# A nanobody on the helical face of a MaoC-like protein

The surface this nanobody covers is formed mainly by two helical stretches of its target, a MaoC-like domain-containing protein from Actinomycetota. Small alanines and serines lie there among larger hydrophobic side chains and glutamates. Every structure and outcome here comes from computer prediction, with no measurement of binding behind it.

Target sequence: MRIEVTEEFIRSGSSAFGVDVAVHHDRNAAQAAGLRHIIMSTPHLSALMEAVVVSTFGGRVRDLRISMIRPVFAGTTVEIDVAQTHAGWAVTMTDVEQPDRALCAAACS

Starting nanobody: EVQLVESGGGVVQPGGSLRLSCVASRIDFEGSLMAWYRQTPGNQRDWLATITGSGRKKYADSVKGRFTVSRDNAKNTVYLQMNSLRPEDTALYYCRDLITEYWGQGTLVTVSS

A model of the two together, with the target as the first chain:
């Protein structure tokens, strides 16, 4: 799955998960915190990674554990890939312009 | 191309209940990330509830405990069960697919004595 992560996409997802922390909404607040732009919130990222697993393999995802590796900034185009593993599924999100570096990863069963 | 169609709106007295439905077509519904919103005249659309593909749920504080979101993947449908309705719940109610960013056309709920 490929997604263009716009400012509007980030704000909508942050609001839809009840995340009020300003770095997920306000560019000036993000910059005051040392970030170049607003960033995706963890519940939104988890939901996208879950969506890819359910879309690809069906069924319910029970034990999704996400690892935040790098911030996902507004203006990023991301690719979300899933692979079946011995224990379940491995999910990775990468910046399409830097495909050798994961932004976040998840494992689930 | 994506279509979201809300239904189940109507007129109800305070303290009453309604169940809204949103039927989705031309999307991968099992993996969809669905949300409910409402809008009063002159205001922005307010987020109410979110449901993930695996059935995890989140609610706005204003509706927590009164509204329940659910889904039936076999019917490509997301539901909003609204209980203990109040006059301030009067609004146009929308469903949204948060991945494709498509909106439905809305269903009107009126809570009045």
């Amino acid at each position: 799955m490929r997604i263009e992560v716009t400012e509007e996409f980030i704000r909508s997802g942050s609001s839809a998960f009840g995340v009020d922390v300003a770095v997920h909404h306000d560019r000036n607040a993000a910059q005051a915190a040392g970030l170049r732009h607003i960033i995706m919130s963890t519940p939104h990222l988890s939901a996208l990674m879950e969506a890819v697993v359910v879309s690809t393999f069906g069924g319910r995802v029970r034990d999704l554990r996400i690892s935040m590796i790098r911030p996902v900034f507004a203006g990023t185009t991301v690719e979300i890939d899933v692979a079946q593993t011995h224990a379940g599924w491995a999910v990775t999100m990468t910046d399409v312009e830097q495909p050798d570096r994961a932004l976040c990863a998840a494992a689930c069963s | 191309e994506v279509q979201l169609v809300e239904s189940g709106g109507g007129v109800v007295q305070p303290g009453g209940s309604l169940r809204l439905s949103c039927v989705a077509s031309r999307i991968d519904f099992e993996g969809s990330l669905m949300a409910w919103y409402r809008q009063t005249p002159g205001n922005q659309r307010d987020w109410l509830a979110t449901i993930t593909g695996s059935g995890r749920k989140k609610y706005a504080d204003s509706v927590k405990g009164r509204f329940t979101v659910s889904r039936d993947n076999a019917k490509n449908t997301v539901y909003l069960q609204m209980n203990s309705l109040r006059p301030e719940d009067t609004a146009l109610y929308y469903c949204r697919d948060l991945i494709t960013e498509y909106w439905g056309q809305g269903t009107l709920v009126t809570v009045s004595s």

Residues are numbered sequentially along each chain, not by an antibody scheme. Every replacement is in the binder, and each candidate is built from, and compared with, the best design so far.

## Around target A16 and F17

Q: If the starting design acquires L33E in CDR1, which way would binding move?

A: Sharply downward, the prediction says. Binder L33 rests against target F17 and A47, whereas the glutamate version finds no reliable placement on the target. Burying a charge against these nonpolar side chains probably costs too much.

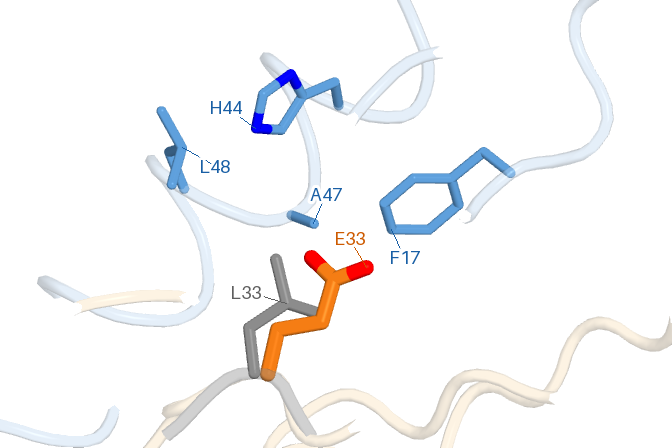
L33E overlaid beside target F17, H44, A47 and L48, with the old side chain gray, the new one orange and target residues blue, as in all close-ups. In every panel, a dashed line is a polar contact in that particular model; a bond that most other predictions lack is treated as absent in the text.

Q: Would R56T in CDR2, together with L98F in CDR3, make the binder better?

A: Probably not; it looks far worse in the model. Binder R56 only grazes target E50 and binder L98 lies against target A16, but with both replaced there is no dependable pose. The lost positive charge or the bulky ring could be responsible.

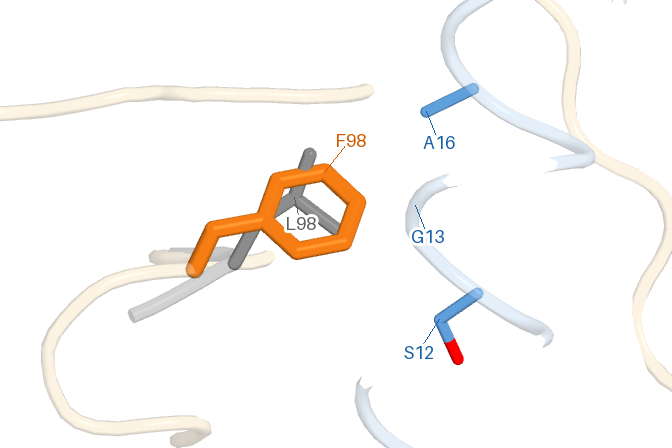
L98F near target S12, G13 and A16.

Q: Suppose someone claims that L33V with G53P, in CDR2, would impair recognition of the target. True?

A: Not true; recognition is predicted to improve. Binder V33 keeps the leucine's contacts with target F17 and A47. Where binder G53 merely brushes target E50 and V54, proline sits against both and against A51 too. Its ring may fill a gap and stiffen the loop, though neither replacement is tested alone. Both are carried forward.

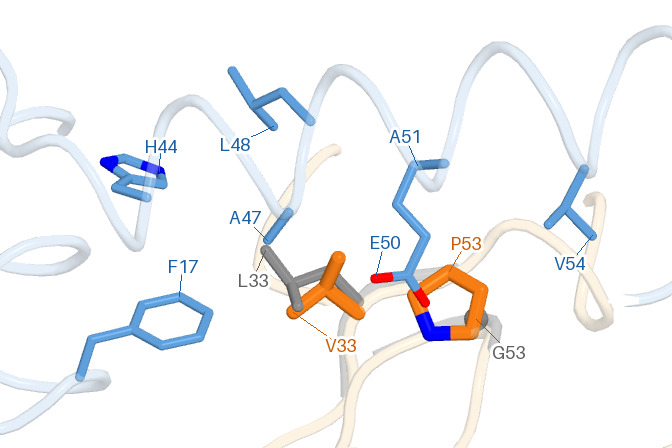
L33V and G53P with target F17, A47, E50, A51 and V54.

## CDR2 and CDR3 against the helices

Q: What happens to affinity when T52P is introduced into CDR2?

A: Predicted affinity falls. Binder T52 does two jobs, leaning on target F17 and hydrogen bonding to target E50. Proline has no hydrogen to donate, and the nanobody adopts another pose with P52 against target D81. The threonine probably helps anchor the original arrangement.

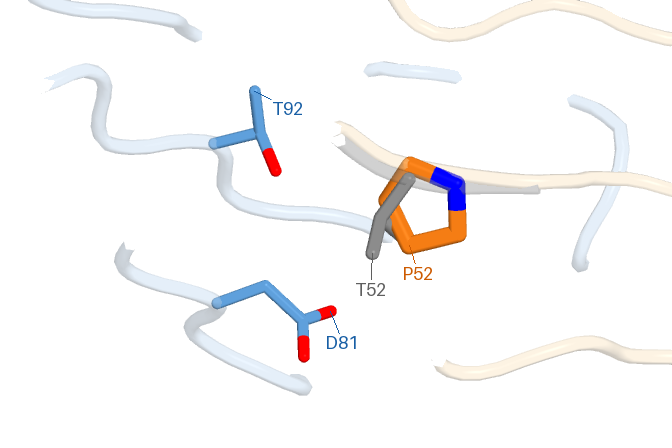
T52P overlaid near target D81 and T92.

Q: Up, down or flat: how does T52R affect binding?

A: Down, by the prediction. The threonine's contacts with target F17 and E50 again give way to a different pose. Binder R52 forms a salt bridge with target E79, lies against E79 and D81, and hydrogen bonds to T94. These new contacts do not appear to compensate, and arginine may simply be too long for the original site.

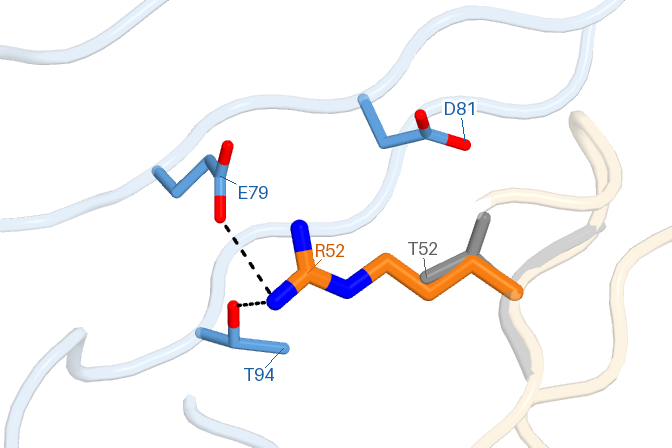
T52R overlaid near target E79, D81 and T94.

Q: If the best design so far takes on L98S, where would binding go?

A: Downward, according to the model. Binder L98 covers target A16, while serine hydrogen bonds to the backbone of target D100 in a changed pose. A small polar group is probably a poor substitute for leucine over an alanine's methyl group.

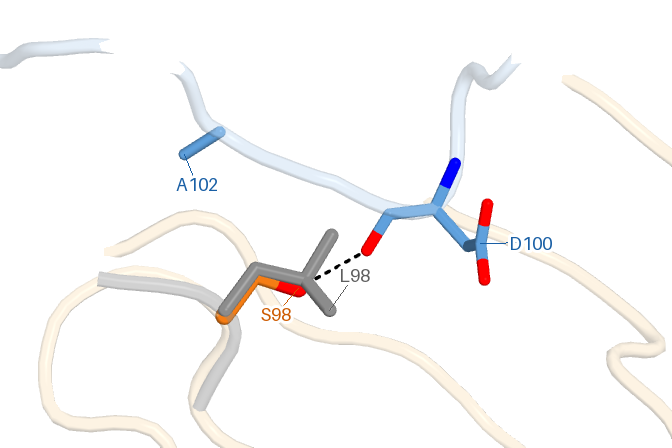
L98S overlaid near target D100 and A102.

Q: Would S54T in CDR2 improve the binder?

A: Probably, yes; predicted binding improves. Like serine, binder T54 lies against target E50 and hydrogen bonds to it through both backbone and side chain. A hydrogen bond to the backbone of target V61 gives way to packing against that residue. Threonine keeps the hydroxyl and adds a methyl group, which may make the fit snugger. S54T is kept.

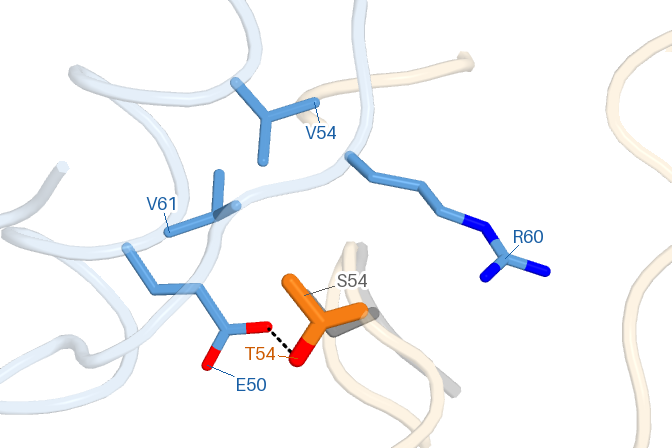
S54T with target E50, V54, R60 and V61.

## Along the helix from target A47 to S55

Q: Is it true that D28Y in CDR1, combined with L98M, would impair recognition?

A: True; predicted recognition suffers badly. Binder D28 hydrogen bonds to target S55, whereas tyrosine only leans on it. Binder M98 retains the leucine's contact with target A16 and also reaches S12. The missing hydrogen bond is a plausible cause, but the methionine could share the blame.

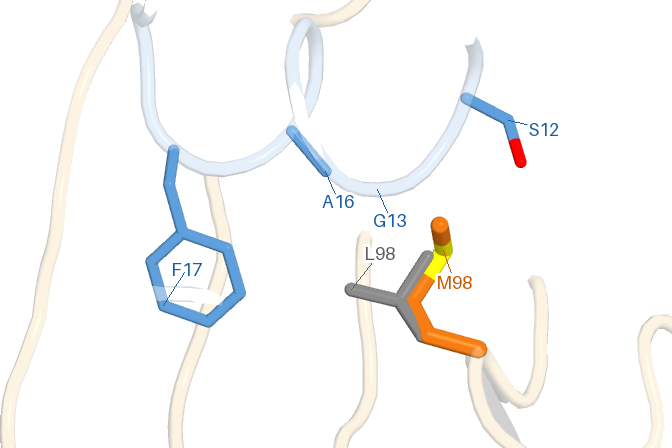
L98M with target S12, G13, A16 and F17.

Q: How does affinity respond to G31A in CDR1 together with I99L in CDR3?

A: It is expected to fall. Binder A31 settles against target A51, V54 and S55, which glycine hardly reaches. Binder L99 keeps the isoleucine's contact with target L48 and adds F9, and binder R96 gains a hydrogen bond to target S12. These added contacts do not explain the decline.

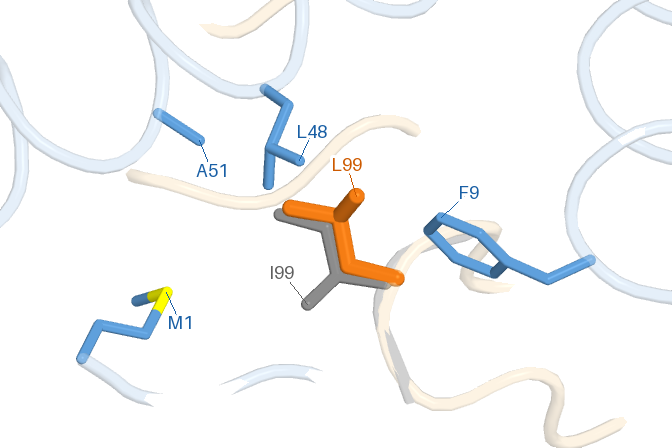
I99L with target M1, F9, L48 and A51.

Q: Does P53D with T54I send binding up or down, or leave it flat?

A: Far down, in the prediction. Binder P53 sits against target E50, A51 and V54, and binder T54 hydrogen bonds to E50, but the candidate has no trustworthy pose. Aspartate brings a negative charge toward the glutamate, and isoleucine removes a hydroxyl that binds it. Either could be damaging.

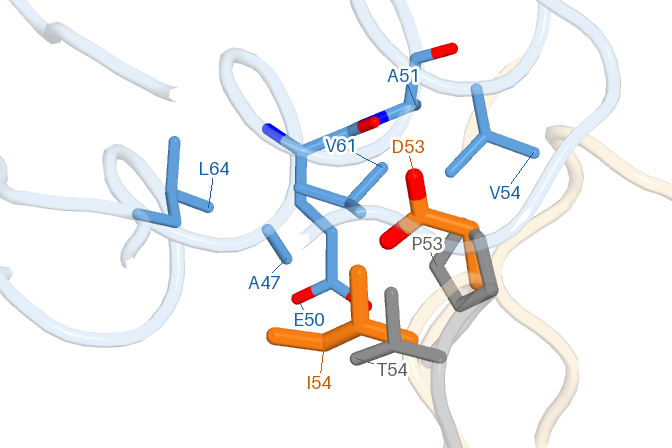
P53D and T54I overlaid beside target E50, A51, V54 and V61.

Q: Were the best design so far to acquire V33I, which direction would binding take?

A: Upward, the model suggests. Binder I33 preserves the valine's contacts with target F17 and A47 and extends to L48. One extra carbon on a similarly branched side chain seems to fill this hydrophobic patch more completely. V33I joins G53P and S54T in the best design so far.

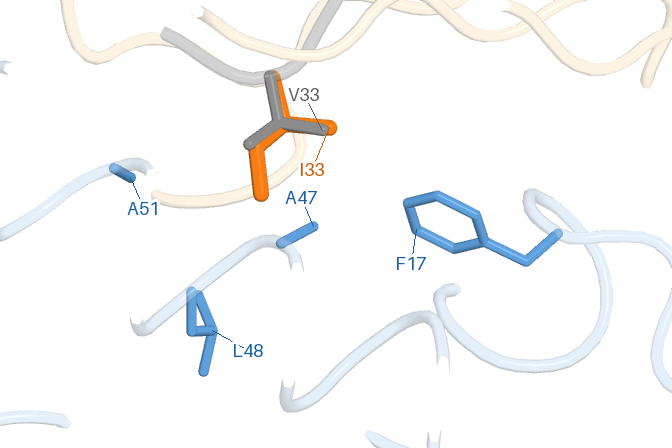
V33I with target F17, A47, L48 and A51.

## Target E50 and its surroundings

Q: Would R56D make for a better binder?

A: Probably not; the computed result is much worse. In the best design so far, binder R56 forms a salt bridge with target E50. Aspartate makes no lasting contact with the target, and binder I33 and W47 lose touch with target L48 and G18, respectively. Turning attraction into repulsion near E50 may unsettle the wider interface.

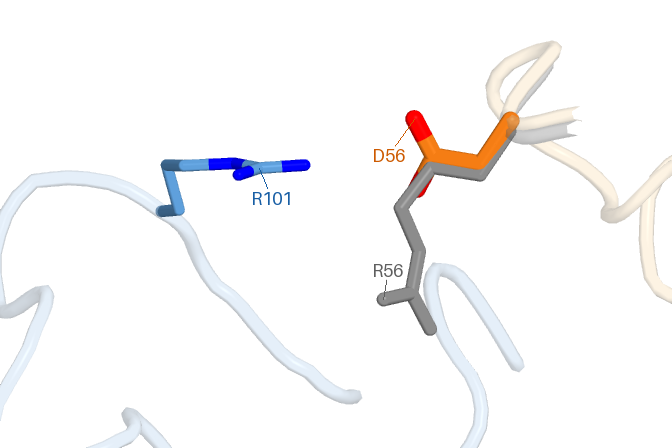
R56D overlaid near target R101.

Q: True or false: G31A on its own would impair recognition?

A: False; predicted recognition stays about level. Binder G31 skims target A51, V54 and S55, while alanine rests on A51 and S55, and binder W47 picks up target F17. The methyl group seems tolerated without clear benefit, so glycine stays. This casts suspicion on I99L in the earlier pair, although the surrounding design has since changed.

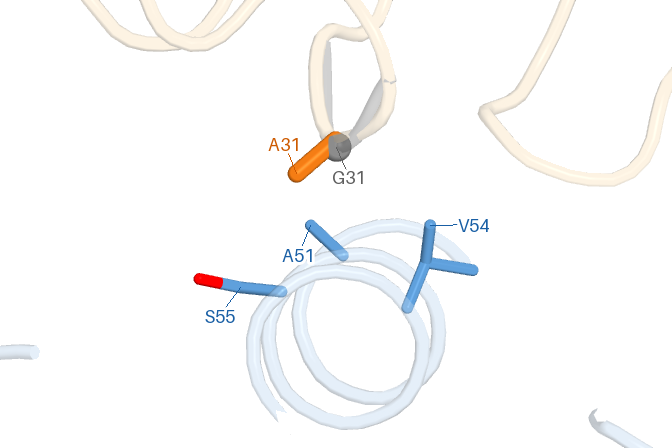
G31A with target A51, V54 and S55.

Q: What becomes of affinity with P53K?

A: Modelled affinity drops steeply. Lysine keeps the proline's contacts with target A51 and V54 but not with E50, despite their opposite charges. Hydrogen bonds from binder T52 and the T54 backbone to target E50 disappear, as does the one between binder D28 and target S55. The compact proline probably holds the loop in a shape that a long, flexible side chain cannot maintain.

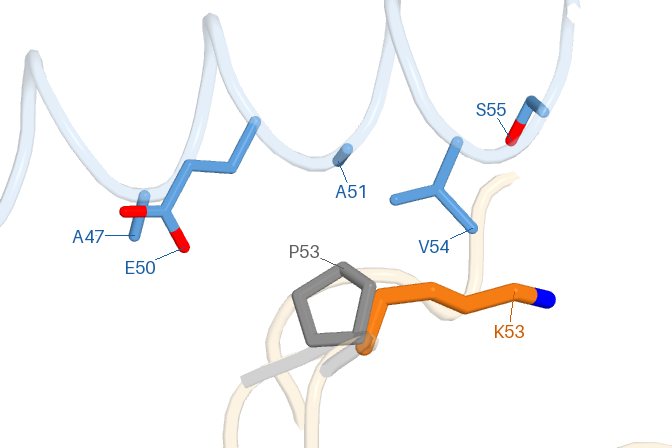
P53K with target A47, E50, A51, V54 and S55.

Q: Up, down or flat for D28G combined with L98P?

A: Down, and by a wide predicted margin. The hydrogen bond from binder D28 to target S55 and the contact of binder L98 with target A16 give way to no credible pose. Glycine has no side chain to make that bond, and proline may distort CDR3, but their effects cannot be separated.

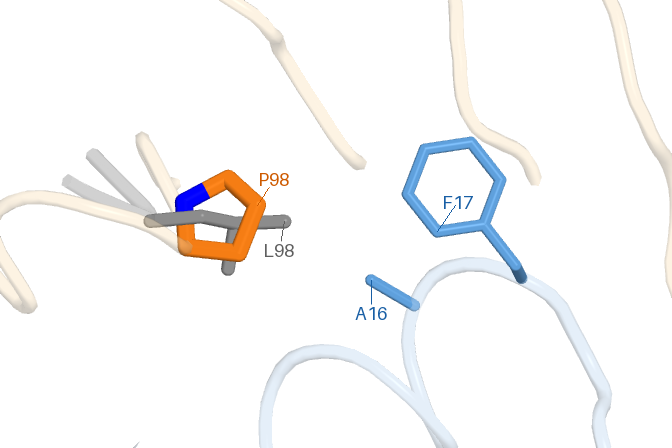
L98P near target A16 and F17.

Q: If P53H is introduced along with E101I in CDR3, which way would binding move?

A: Steeply downward, as computed. Binder P53 nestles against target E50, A51 and V54, and binder E101 lies on target F9, but the candidate cannot be placed with confidence. Histidine may be too large for the proline's space, while the part played by E101I is unknown.

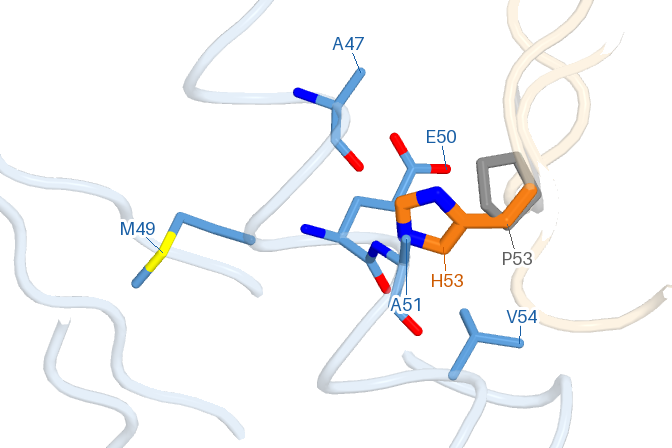
P53H overlaid beside target A47, M49, E50, A51 and V54.

Q: Would G31E together with T54D improve the binder?

A: Probably not; it is predicted to be far worse. Binder G31 lies lightly over target A51, V54 and S55, and binder T54 hydrogen bonds to target E50. With both replaced, no convincing pose emerges. Glutamate may crowd the helix, and aspartate would set a like charge against E50 in place of a hydrogen bond donor.

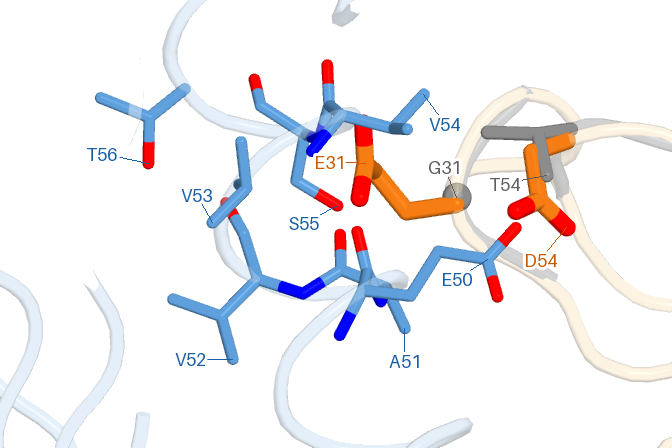
G31E and T54D overlaid beside target E50, A51, V54 and S55.

## The interface as a whole

The best design overall differs from the start by L33I, G53P and S54T. It is predicted to bind far better, and its interface is modelled with confidence.

Final nanobody: EVQLVESGGGVVQPGGSLRLSCVASRIDFEGSIMAWYRQTPGNQRDWLATITPTGRKKYADSVKGRFTVSRDNAKNTVYLQMNSLRPEDTALYYCRDLITEYWGQGTLVTVSS

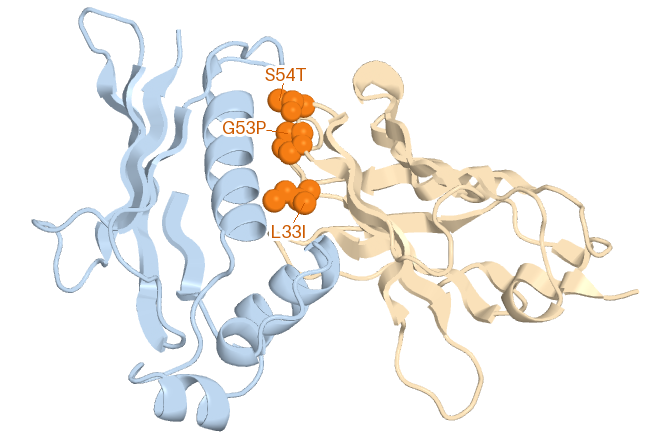
The final complex, with the target pale blue, the binder pale orange and the side chains that differ from the start as orange spheres.

On the hydrophobic patch of target F17, A47 and L48, the predictions favor a branched nonpolar side chain at binder position 33, with isoleucine ahead of valine. Over target A16 they favor keeping binder L98, although only serine is tried there alone.

Around target E50, they favor hydrogen bond donors and a well-placed positive charge: binder T52 and T54 for hydrogen bonds and R56 for a salt bridge. Between the threonines, a compact proline at position 53 suits the surface of target E50, A51 and V54.

The favored design also keeps binder D28 on target S55, I99 on L48 and E101 on F9, though these change only in pairs. Binder W47, T50, K58 and R96 hold the stretch from target S12 to G18 and are never varied. Binder position 31 accepts glycine or alanine.

The predictions argue against a negative charge at binder position 33 or facing target E50, long or bulky side chains at positions 52 and 53, and proline at 52. They reward modest changes that improve the fit while preserving the hydrogen bonds to target E50.